User: The target is a CoA-binding domain-containing protein.

Target sequence: MDLAEQALTDAKTIAVVGLSRNPGKASHGVAMQLQKAGFRIIPVNPDADELLGEKVYRSLTDIPEPVDLVDVFRPAEFTPEIARQAVAIGAKTLWLQQDIVSAEAREIAESAGLTYIEDRCTAVVRTLARITKP

Starting nanobody, numbered sequentially along its chain: QLQLVESGGGLVQPGGSLRLSCEASGFTIEYEFMAWYRQAPGKQRELVAFIYGEDLTEYADSVKGRFTISRDNAKNTVYLQMNSLRPEDTAIYYCAKIEFGDDLGDIIYWGKGTPVTVSS

The predicted pose of the binder on its target:
């Protein structure tokens, strides 16, 4: 089982940073697919109040419950700060979606002991590994 | 009734190009997870390319840089542009709609398949 498959297998609660209200955006469809597969999805978005039936938080540090995996749909320039926040809230995995790579975010996450994945789609990994949550 | 009808397969020489089409009916593709899979003789069916919405595409490593998945919502059609074809691309290519499920697993709706043969 590769690292990305293991991270999704171990996670139950996923914070989705940059979850869009636009159903045409990858972040919306990916989050919805993960939710249907049984993951608890916590949206992080600057504007919306509710997405996918869940309360939306303005930042990772506002989330009042444990987060296993931080799934990031933000441009690479924002990812070092997101990595610092993921470390601060005690997440186990920082995952940057496809086409998002950041040497700085990797260094921050890995230095703190987080599993780090970049440039991969969580929905595709879940689908190929057939991961569901009861 | 949900249907997926592939076309555009055929015989092509190595280095050649083909464009596969998958016309969907019974649902609209705009906010659906659509994919191309392929099955070579004696092998399991494998994902080739995946598309969702405006900005999600994903490719198998073996086809990255050579294949492009796209769609036309007005025609309710998904495409696979296959360039720089190699003999190992020989397979039956299937269009798929992936309906992600709960603890019962995903449901995949398959097209009939369109054969592609790459040989000199």
């Amino acid at each position: 089982m590769d690292l990305a498959e293991q991270a999704l297998t171990d996670a139950k609660t996923i914070a989705v940073v940059g979850l869009s209200r636009n159903p045409g955006k990858a972040s919306h469809g990916v989050a919805m697919q993960l939710q249907k597969a049984g993951f608890r999805i916590i949206p992080v978005n600057p504007d919306a109040d509710e997405l996918l039936g869940e309360k939306v938080y303005r930042s990772l540090t506002d989330i009042p419950e444990p987060v296993d995996l931080v799934d990031v749909f933000r441009p690479a320039e924002f990812t070092p700060e997101i990595a610092r926040q993921a470390v601060a809230i005690g997440a186990k995995t920082l995952w940057l979606q496809q086409d998002i790579v950041s040497a700085e975010a990797r260094e921050i996450a890995e230095s703190a002991g987080l599993t780090y994945i970049e440039d991969r789609c969580t929905a595709v990994v879940r689908t190929l590994a057939r991961i569901t949550k009861p | 009734q949900l249907q997926l009808v592939e076309s555009g397969g055929g015989l092509v020489q190595p280095g050649g190009s083909l464009r596969l089409s998958c016309e969907a009916s019974g649902f609209t593709i705009e906010y659906e997870f659509m994919a191309w899979y392929r099955q070579a003789p004696g092998k399991q069916r494998e994902l080739v390319a995946f598309i969702y919405g405006e900005d999600l595409t994903e490719y198998a490593d073996s086809v990255k840089g050579r294949f492009t998945i796209s769609r036309d919502n007005a025609k309710n059609t998904v495409y696979l542009q296959m360039n720089s074809l190699r003999p190992e691309d020989t397979a039956i290519y299937y269009c798929a709609k992936i309906e992600f499920g709960d603890d019962l697993g995903d449901i995949i709706y398959w097209g009939k398949g369109t054969p592609v043969t790459v040989s000199s």

All structures and outcomes here are computed predictions, with no binding measurements behind them.

The first trial is Tyr52Asn, in the binder's CDR2. The tyrosine hydrogen-bonds to the backbone of target Pro23 and rests against Gly29. Where does the variant stand relative to the start in predicted binding?

Model: Far behind, so the start remains the current lead. The binder can no longer be placed reliably on the target. Asparagine is probably too short to reach that backbone, and it has no ring to cover the glycine.

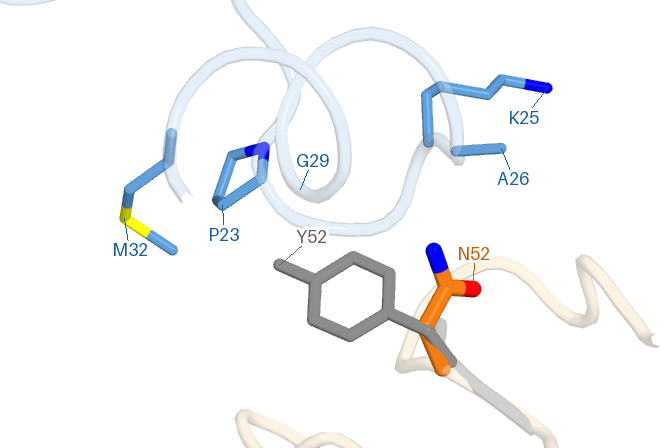
Tyr52Asn overlaid on the starting pose near target Pro23 and Gly29, with the old side chain gray, the new one orange and target residues blue. Each close-up shows one of several predicted models, with close polar atoms joined by dashes; only those that persist from model to model count as bonds in the text.

User: Phe33Gln replaces a CDR1 ring that lies against target Gly29 and Gln33. Is it predicted to be affinity-enhancing, affinity-reducing or neutral?

Model: Strongly affinity-reducing, and it is dropped. No dependable complex emerges, which suggests that a flexible, polar side chain cannot replace a flat, hydrophobic one against this helix.

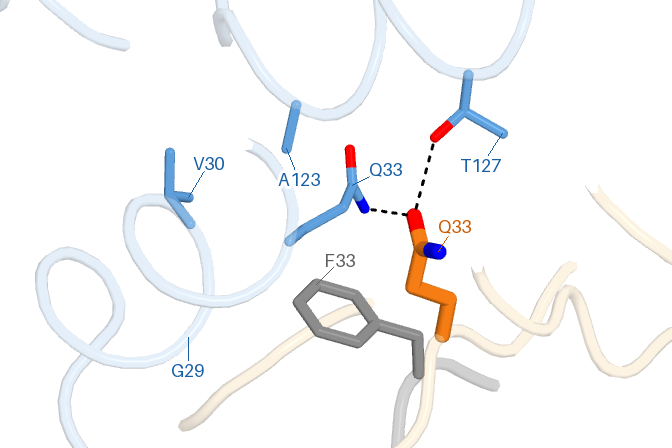
Phe33Gln beside target Gly29, Val30 and Gln33.

User: Phe33Trp changes that same ring, together with Glu58Thr in CDR2, where glutamate touches target Val124. Does the pair improve predicted binding?

Model: Yes, greatly, and this becomes the current lead. Trp33 contacts target Gly29, Val30 and Ala123. Thr58 keeps the Val124 contact and hydrogen-bonds to target Gln98, while binder Phe50 gains target Thr127. The larger ring may fill the space between helices better, though neither change is tested alone.

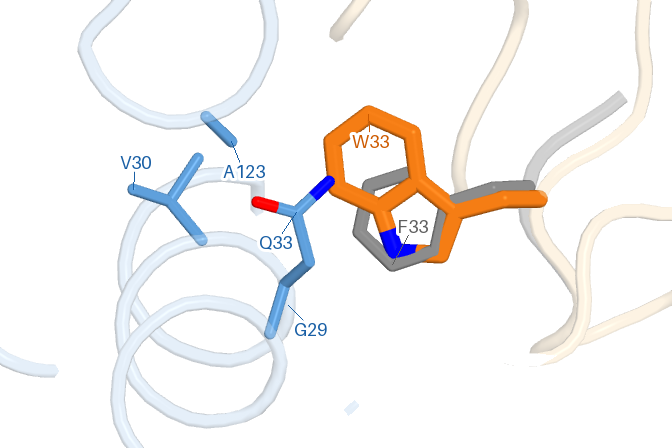
Phe33Trp among target Gly29, Val30, Gln33 and Ala123.

User: Asp106Leu replaces a CDR3 aspartate that forms a salt bridge with target Arg126. How does its modelled binding compare with the current lead's?

Model: It falls behind, so Asp106 stays. Leucine leans on target Thr127, but that contact apparently cannot repay the loss of the charge pair.

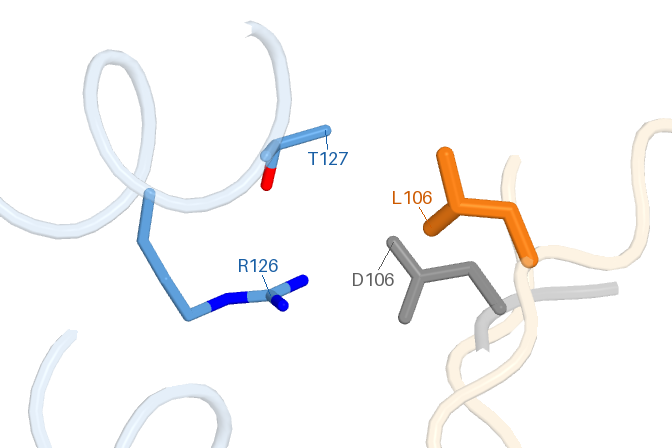
Asp106Leu near target Arg126 and Thr127.

User: Leu56Tyr alters a CDR2 residue nestled against target Ala26 and Cys121. Classify its expected effect on affinity.

Model: Affinity-reducing, so leucine stays. Tyrosine touches the same partners, but binder Glu54 loses its backbone hydrogen bond and packing with target Gly24, plus its salt bridge to Lys25. The added bulk may push the loop out of position.

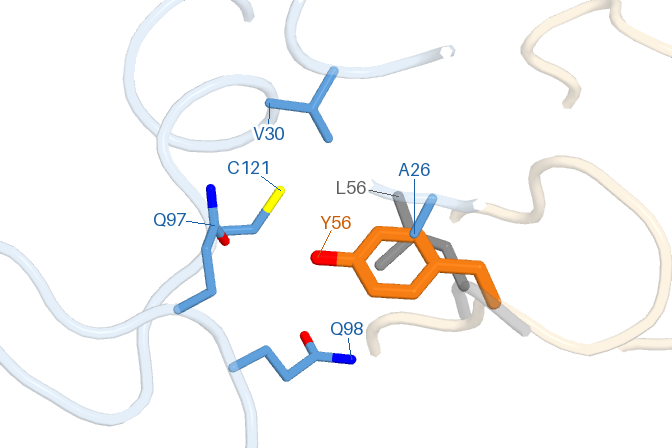
Leu56Tyr with target Ala26, Gln98 and Cys121.

User: Tyr31Thr and Trp33Gln come together in CDR1. The tyrosine covers target Pro23 and Gly24, and the tryptophan meets Gly29, Val30 and Ala123. Does predicted binding go up?

Model: No, it is far worse, and neither is kept. The binder's placement becomes uncertain. Glutamine at 33 already fares badly alone, so it could explain the drop without any harm from Thr31.

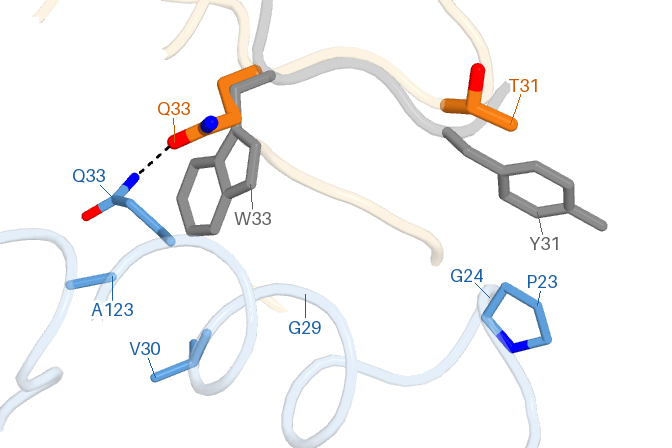
Tyr31Thr and Trp33Gln near target Pro23, Gly24, Gly29 and Ala123.

User: Next are Tyr52Ile and Gly101Arg. Tyr52 engages target Pro23 and Gly29, while Gly101 in CDR3 only grazes Lys36 and Ala37. Where do the predictions put this variant?

Model: Far behind the current lead, which stands. There is no trustworthy arrangement to read contacts from. Isoleucine lacks tyrosine's ring and hydroxyl, and arginine might crowd or repel target Lys36, but their effects cannot be separated.

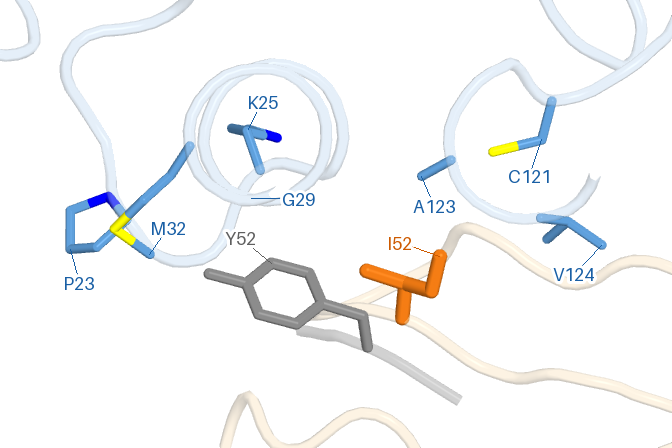
Tyr52Ile near target Pro23, Gly29 and Met32.

User: Tyr31Glu swaps the ring over target Pro23 and Gly24 for an acid. Is the computed effect affinity-enhancing, affinity-reducing or neutral?

Model: Affinity-reducing, so Tyr31 remains. Glutamate still reaches Pro23 but loses Gly24. A broad aromatic face probably covers this target loop better than a narrow, charged chain does.

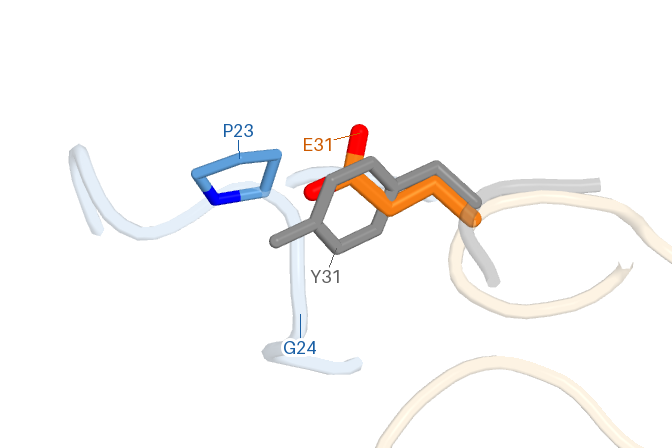
Tyr31Glu beside target Pro23 and Gly24.

User: Phe50Gln changes a CDR2 residue that sits against target Val124 and Thr127. Is it expected to bind better?

Model: No, much worse, and Phe50 is retained. Glutamine only brushes Val124, and the binder's framework Leu47 loses contact with target Leu128. The phenyl ring seems to hold together a hydrophobic patch along this helix.

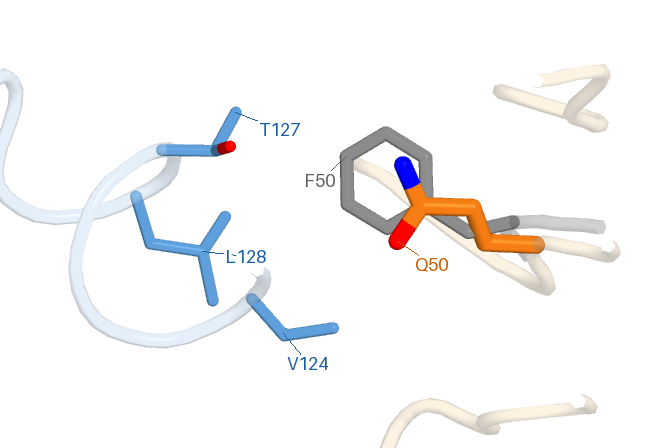
Phe50Gln facing target Val124, Thr127 and Leu128.

User: Asp102Ala trims a CDR3 residue with only faint contact to target Lys36 and Thr132. Where does it stand in predicted binding?

Model: Far ahead, and it becomes the current lead. The backbone of Ala102 hydrogen-bonds to target Thr132 and to the backbone of Lys36, and binder Trp33 gains target Gln33. A small, uncharged side chain plausibly lets the loop approach closely enough for its main chain to bond.

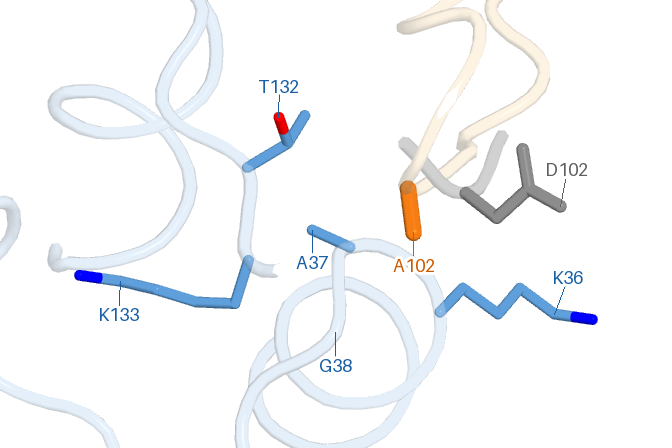
Asp102Ala near target Lys36, Ala37 and Thr132.

User: Glu54Gln in CDR2 comes with Phe100Asn in CDR3. Glu54 lies against target Gly24, with a hydrogen bond between their backbones, and Phe100 touches target Gln33. How would you classify the predicted effect on affinity?

Model: Neutral, so the current lead is unchanged. Gln54 preserves the Gly24 interactions, Asn100 touches target Gln33 and Lys36, and binder Leu56 loses target Cys121. Backbone bonding needs no particular side chain, which may explain the tolerance at 54, though opposing effects could also cancel.

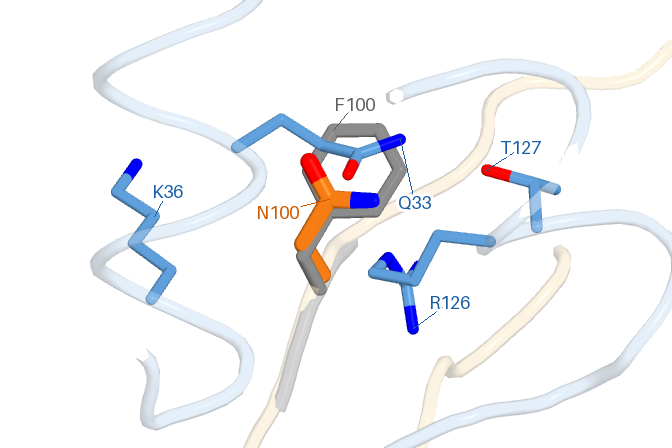
Phe100Asn beside target Gln33 and Lys36.

User: Asp106Arg reverses the charge on the residue paired with target Arg126. Does modelled binding improve?

Model: No, it drops sharply, and the change is discarded. Arg106 contacts target Thr127 and hydrogen-bonds to its backbone, but loses the salt bridge and sits near target Arg130. Binder Phe100 gains Arg126, while Trp33 loses target Gln33 and Ala102 loses its bond to Thr132. Repulsion between positive charges likely unsettles CDR3.

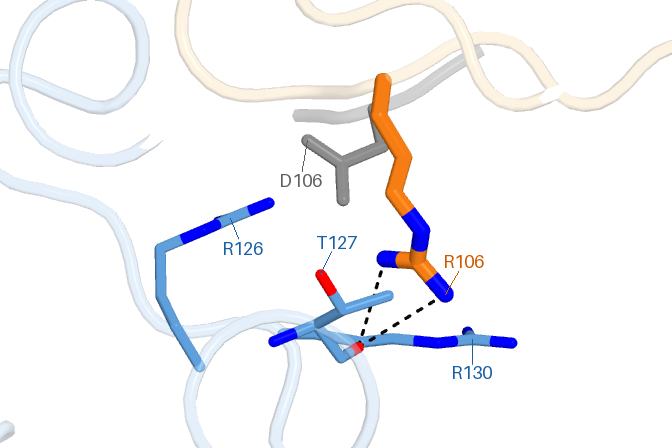
Asp106Arg with target Arg126, Thr127 and Arg130.

User: Asp103Val alters a CDR3 residue that just skims target Pro134. Is it predicted to bind ahead of, behind or level with the current lead?

Model: Ahead, and it takes over as the current lead. Valine makes the same marginal contact with Pro134, so the contacts do not explain the gain.

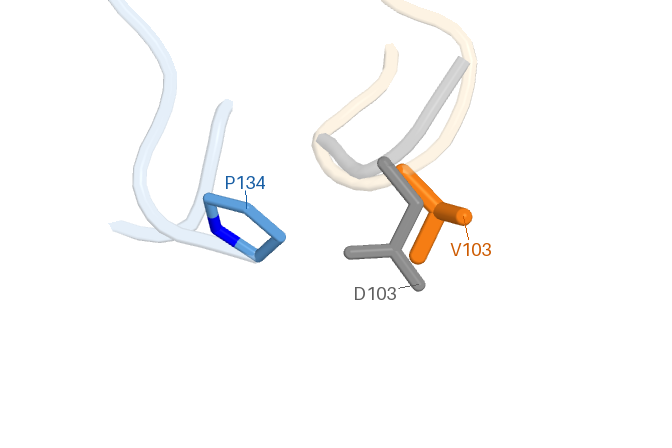
Asp103Val next to target Pro134.

User: Tyr52Asn now comes with Gly53Gln in CDR2. The tyrosine contacts target Pro23 and Gly29, and the glycine lightly meets Gly24. Classify the pair by expected affinity.

Model: Strongly affinity-reducing, and neither carries forward. The prediction finds no convincing way to seat the binder. That mirrors Tyr52Asn alone, so Gln53 offers no evident rescue, and its own effect is unknown.

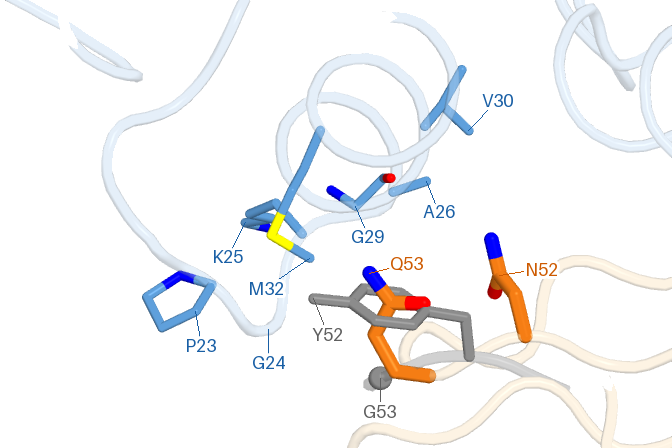
Tyr52Asn and Gly53Gln near target Pro23, Gly24 and Gly29.

User: Tyr52Leu replaces that same tyrosine, alongside Asp55Ile in CDR2. Asp55 rests on target Lys25 and hydrogen-bonds to the backbone of Ala26. Is predicted binding any better?

Model: No, it is far worse, and the current lead holds. Leu52 still meets target Gly29 but loses the Pro23 bond, and Ile55 finds no lasting contact. Binder Trp33 also loses target Gly29, and Glu54 loses its packing against Gly24 and its salt bridge to Lys25. Hydrocarbon side chains cannot hydrogen-bond to the target's loop, which probably loosens this region, though the blame cannot be divided.

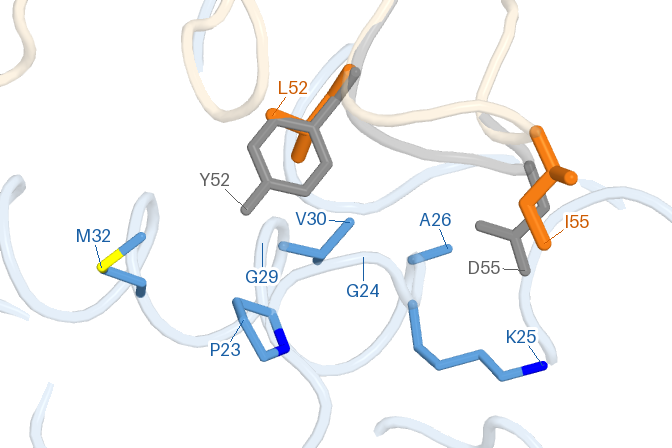
Tyr52Leu and Asp55Ile near target Pro23, Lys25, Ala26 and Gly29.

User: Consider Leu56Ser with Ala102Val. Leu56 touches target Ala26 and Cys121, while Ala102 touches target Ala37 and bonds through its backbone to Lys36 and Thr132. Where does this variant rank in computed binding?

Model: Behind the current lead, so both are left out. Ser56 keeps only Ala26, and Val102 touches target Ala37 and Pro134 without the backbone bonds. Binder Tyr52 shifts from target Pro23 and Gly29 to Ala26 and Val30, and Glu54 loses its salt bridge. Serine may be too small, valine too bulky, or both.

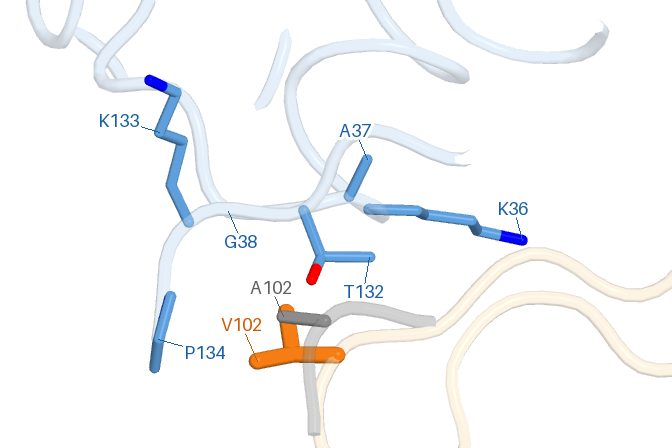
Ala102Val among target Lys36, Ala37, Thr132 and Pro134.

User: Gly53Ala is paired with Asp106Thr. Gly53 hardly reaches target Gly24, and Asp106 pairs with target Arg126. Is the prediction affinity-enhancing, affinity-reducing or neutral?

Model: Affinity-reducing by a wide margin, so neither is adopted. Ala53 presses against Gly24, but binder Glu54 loses its backbone bond there and Asp55 loses target Lys25. Thr106 hydrogen-bonds to Arg126, and binder Phe100 gains target Thr127. A neutral bond probably substitutes poorly for the salt bridge, and the added methyl at 53 may also distort CDR2.

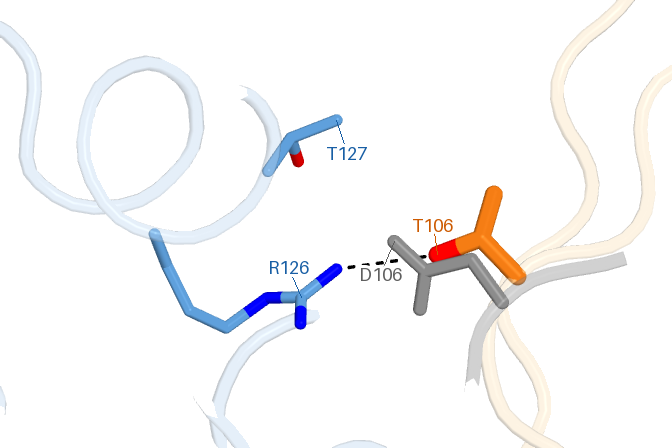
Asp106Thr beside target Arg126 and Thr127.

User: Thr58Phe replaces the threonine that hydrogen-bonds to target Gln98 and touches Val124. Does it raise predicted binding?

Model: No, binding stays about the same, and Thr58 is kept. Phenylalanine gives up the hydrogen bond but lies against target Val124 and Leu128, so extra hydrophobic contact may offset the loss.

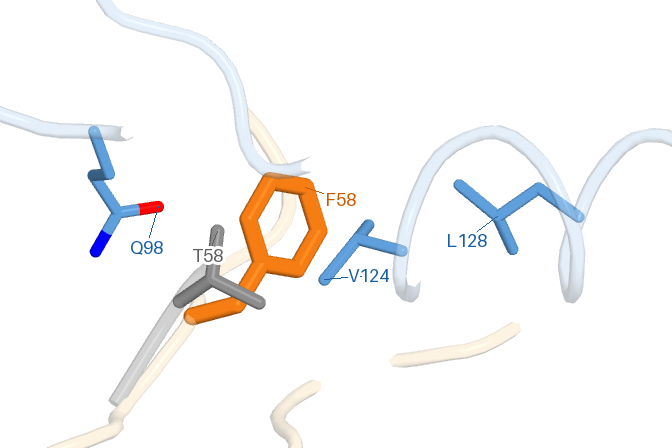
Thr58Phe near target Gln98, Val124 and Leu128.

User: Which design ranks highest overall?

Model: The one carrying Phe33Trp, Glu58Thr, Asp102Ala and Asp103Val. It is predicted to bind far better than the start, with a confidently modelled interface.

Its sequence: QLQLVESGGGLVQPGGSLRLSCEASGFTIEYEWMAWYRQAPGKQRELVAFIYGEDLTTYADSVKGRFTISRDNAKNTVYLQMNSLRPEDTAIYYCAKIEFGAVLGDIIYWGKGTPVTVSS

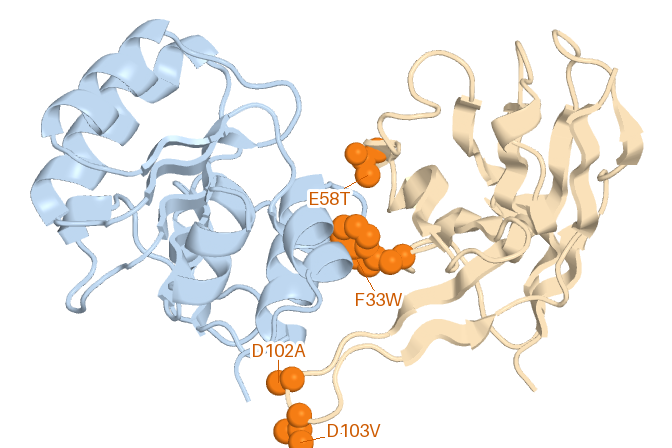
The whole final complex, with the target pale blue, the binder pale orange and side chains that differ from the start as orange spheres.

User: What does this target want from a binder?

Model: The predictions favor an aromatic core on the binder: Tyr31 over target Pro23 and Gly24, Trp33 between the helices bearing Gly29 and Ala123, Phe50 against Val124 and Thr127, and Tyr52 covering Gly29 while bonding to the Pro23 backbone.

Around that core, they favor a medium-sized hydrophobic residue at binder position 56, an acid at 106 facing target Arg126, alanine at 102 where the backbone bonds to the target, and valine over aspartate at 103. Binder Gly53 and Asp55 look worth keeping, though they are changed only alongside other residues. Position 58 accepts threonine or phenylalanine, and Gln54 with Asn100 is tolerated.

They disfavor giving up the core rings, putting a bulky tyrosine at 56, and removing or reversing the negative charge beside the target's arginines.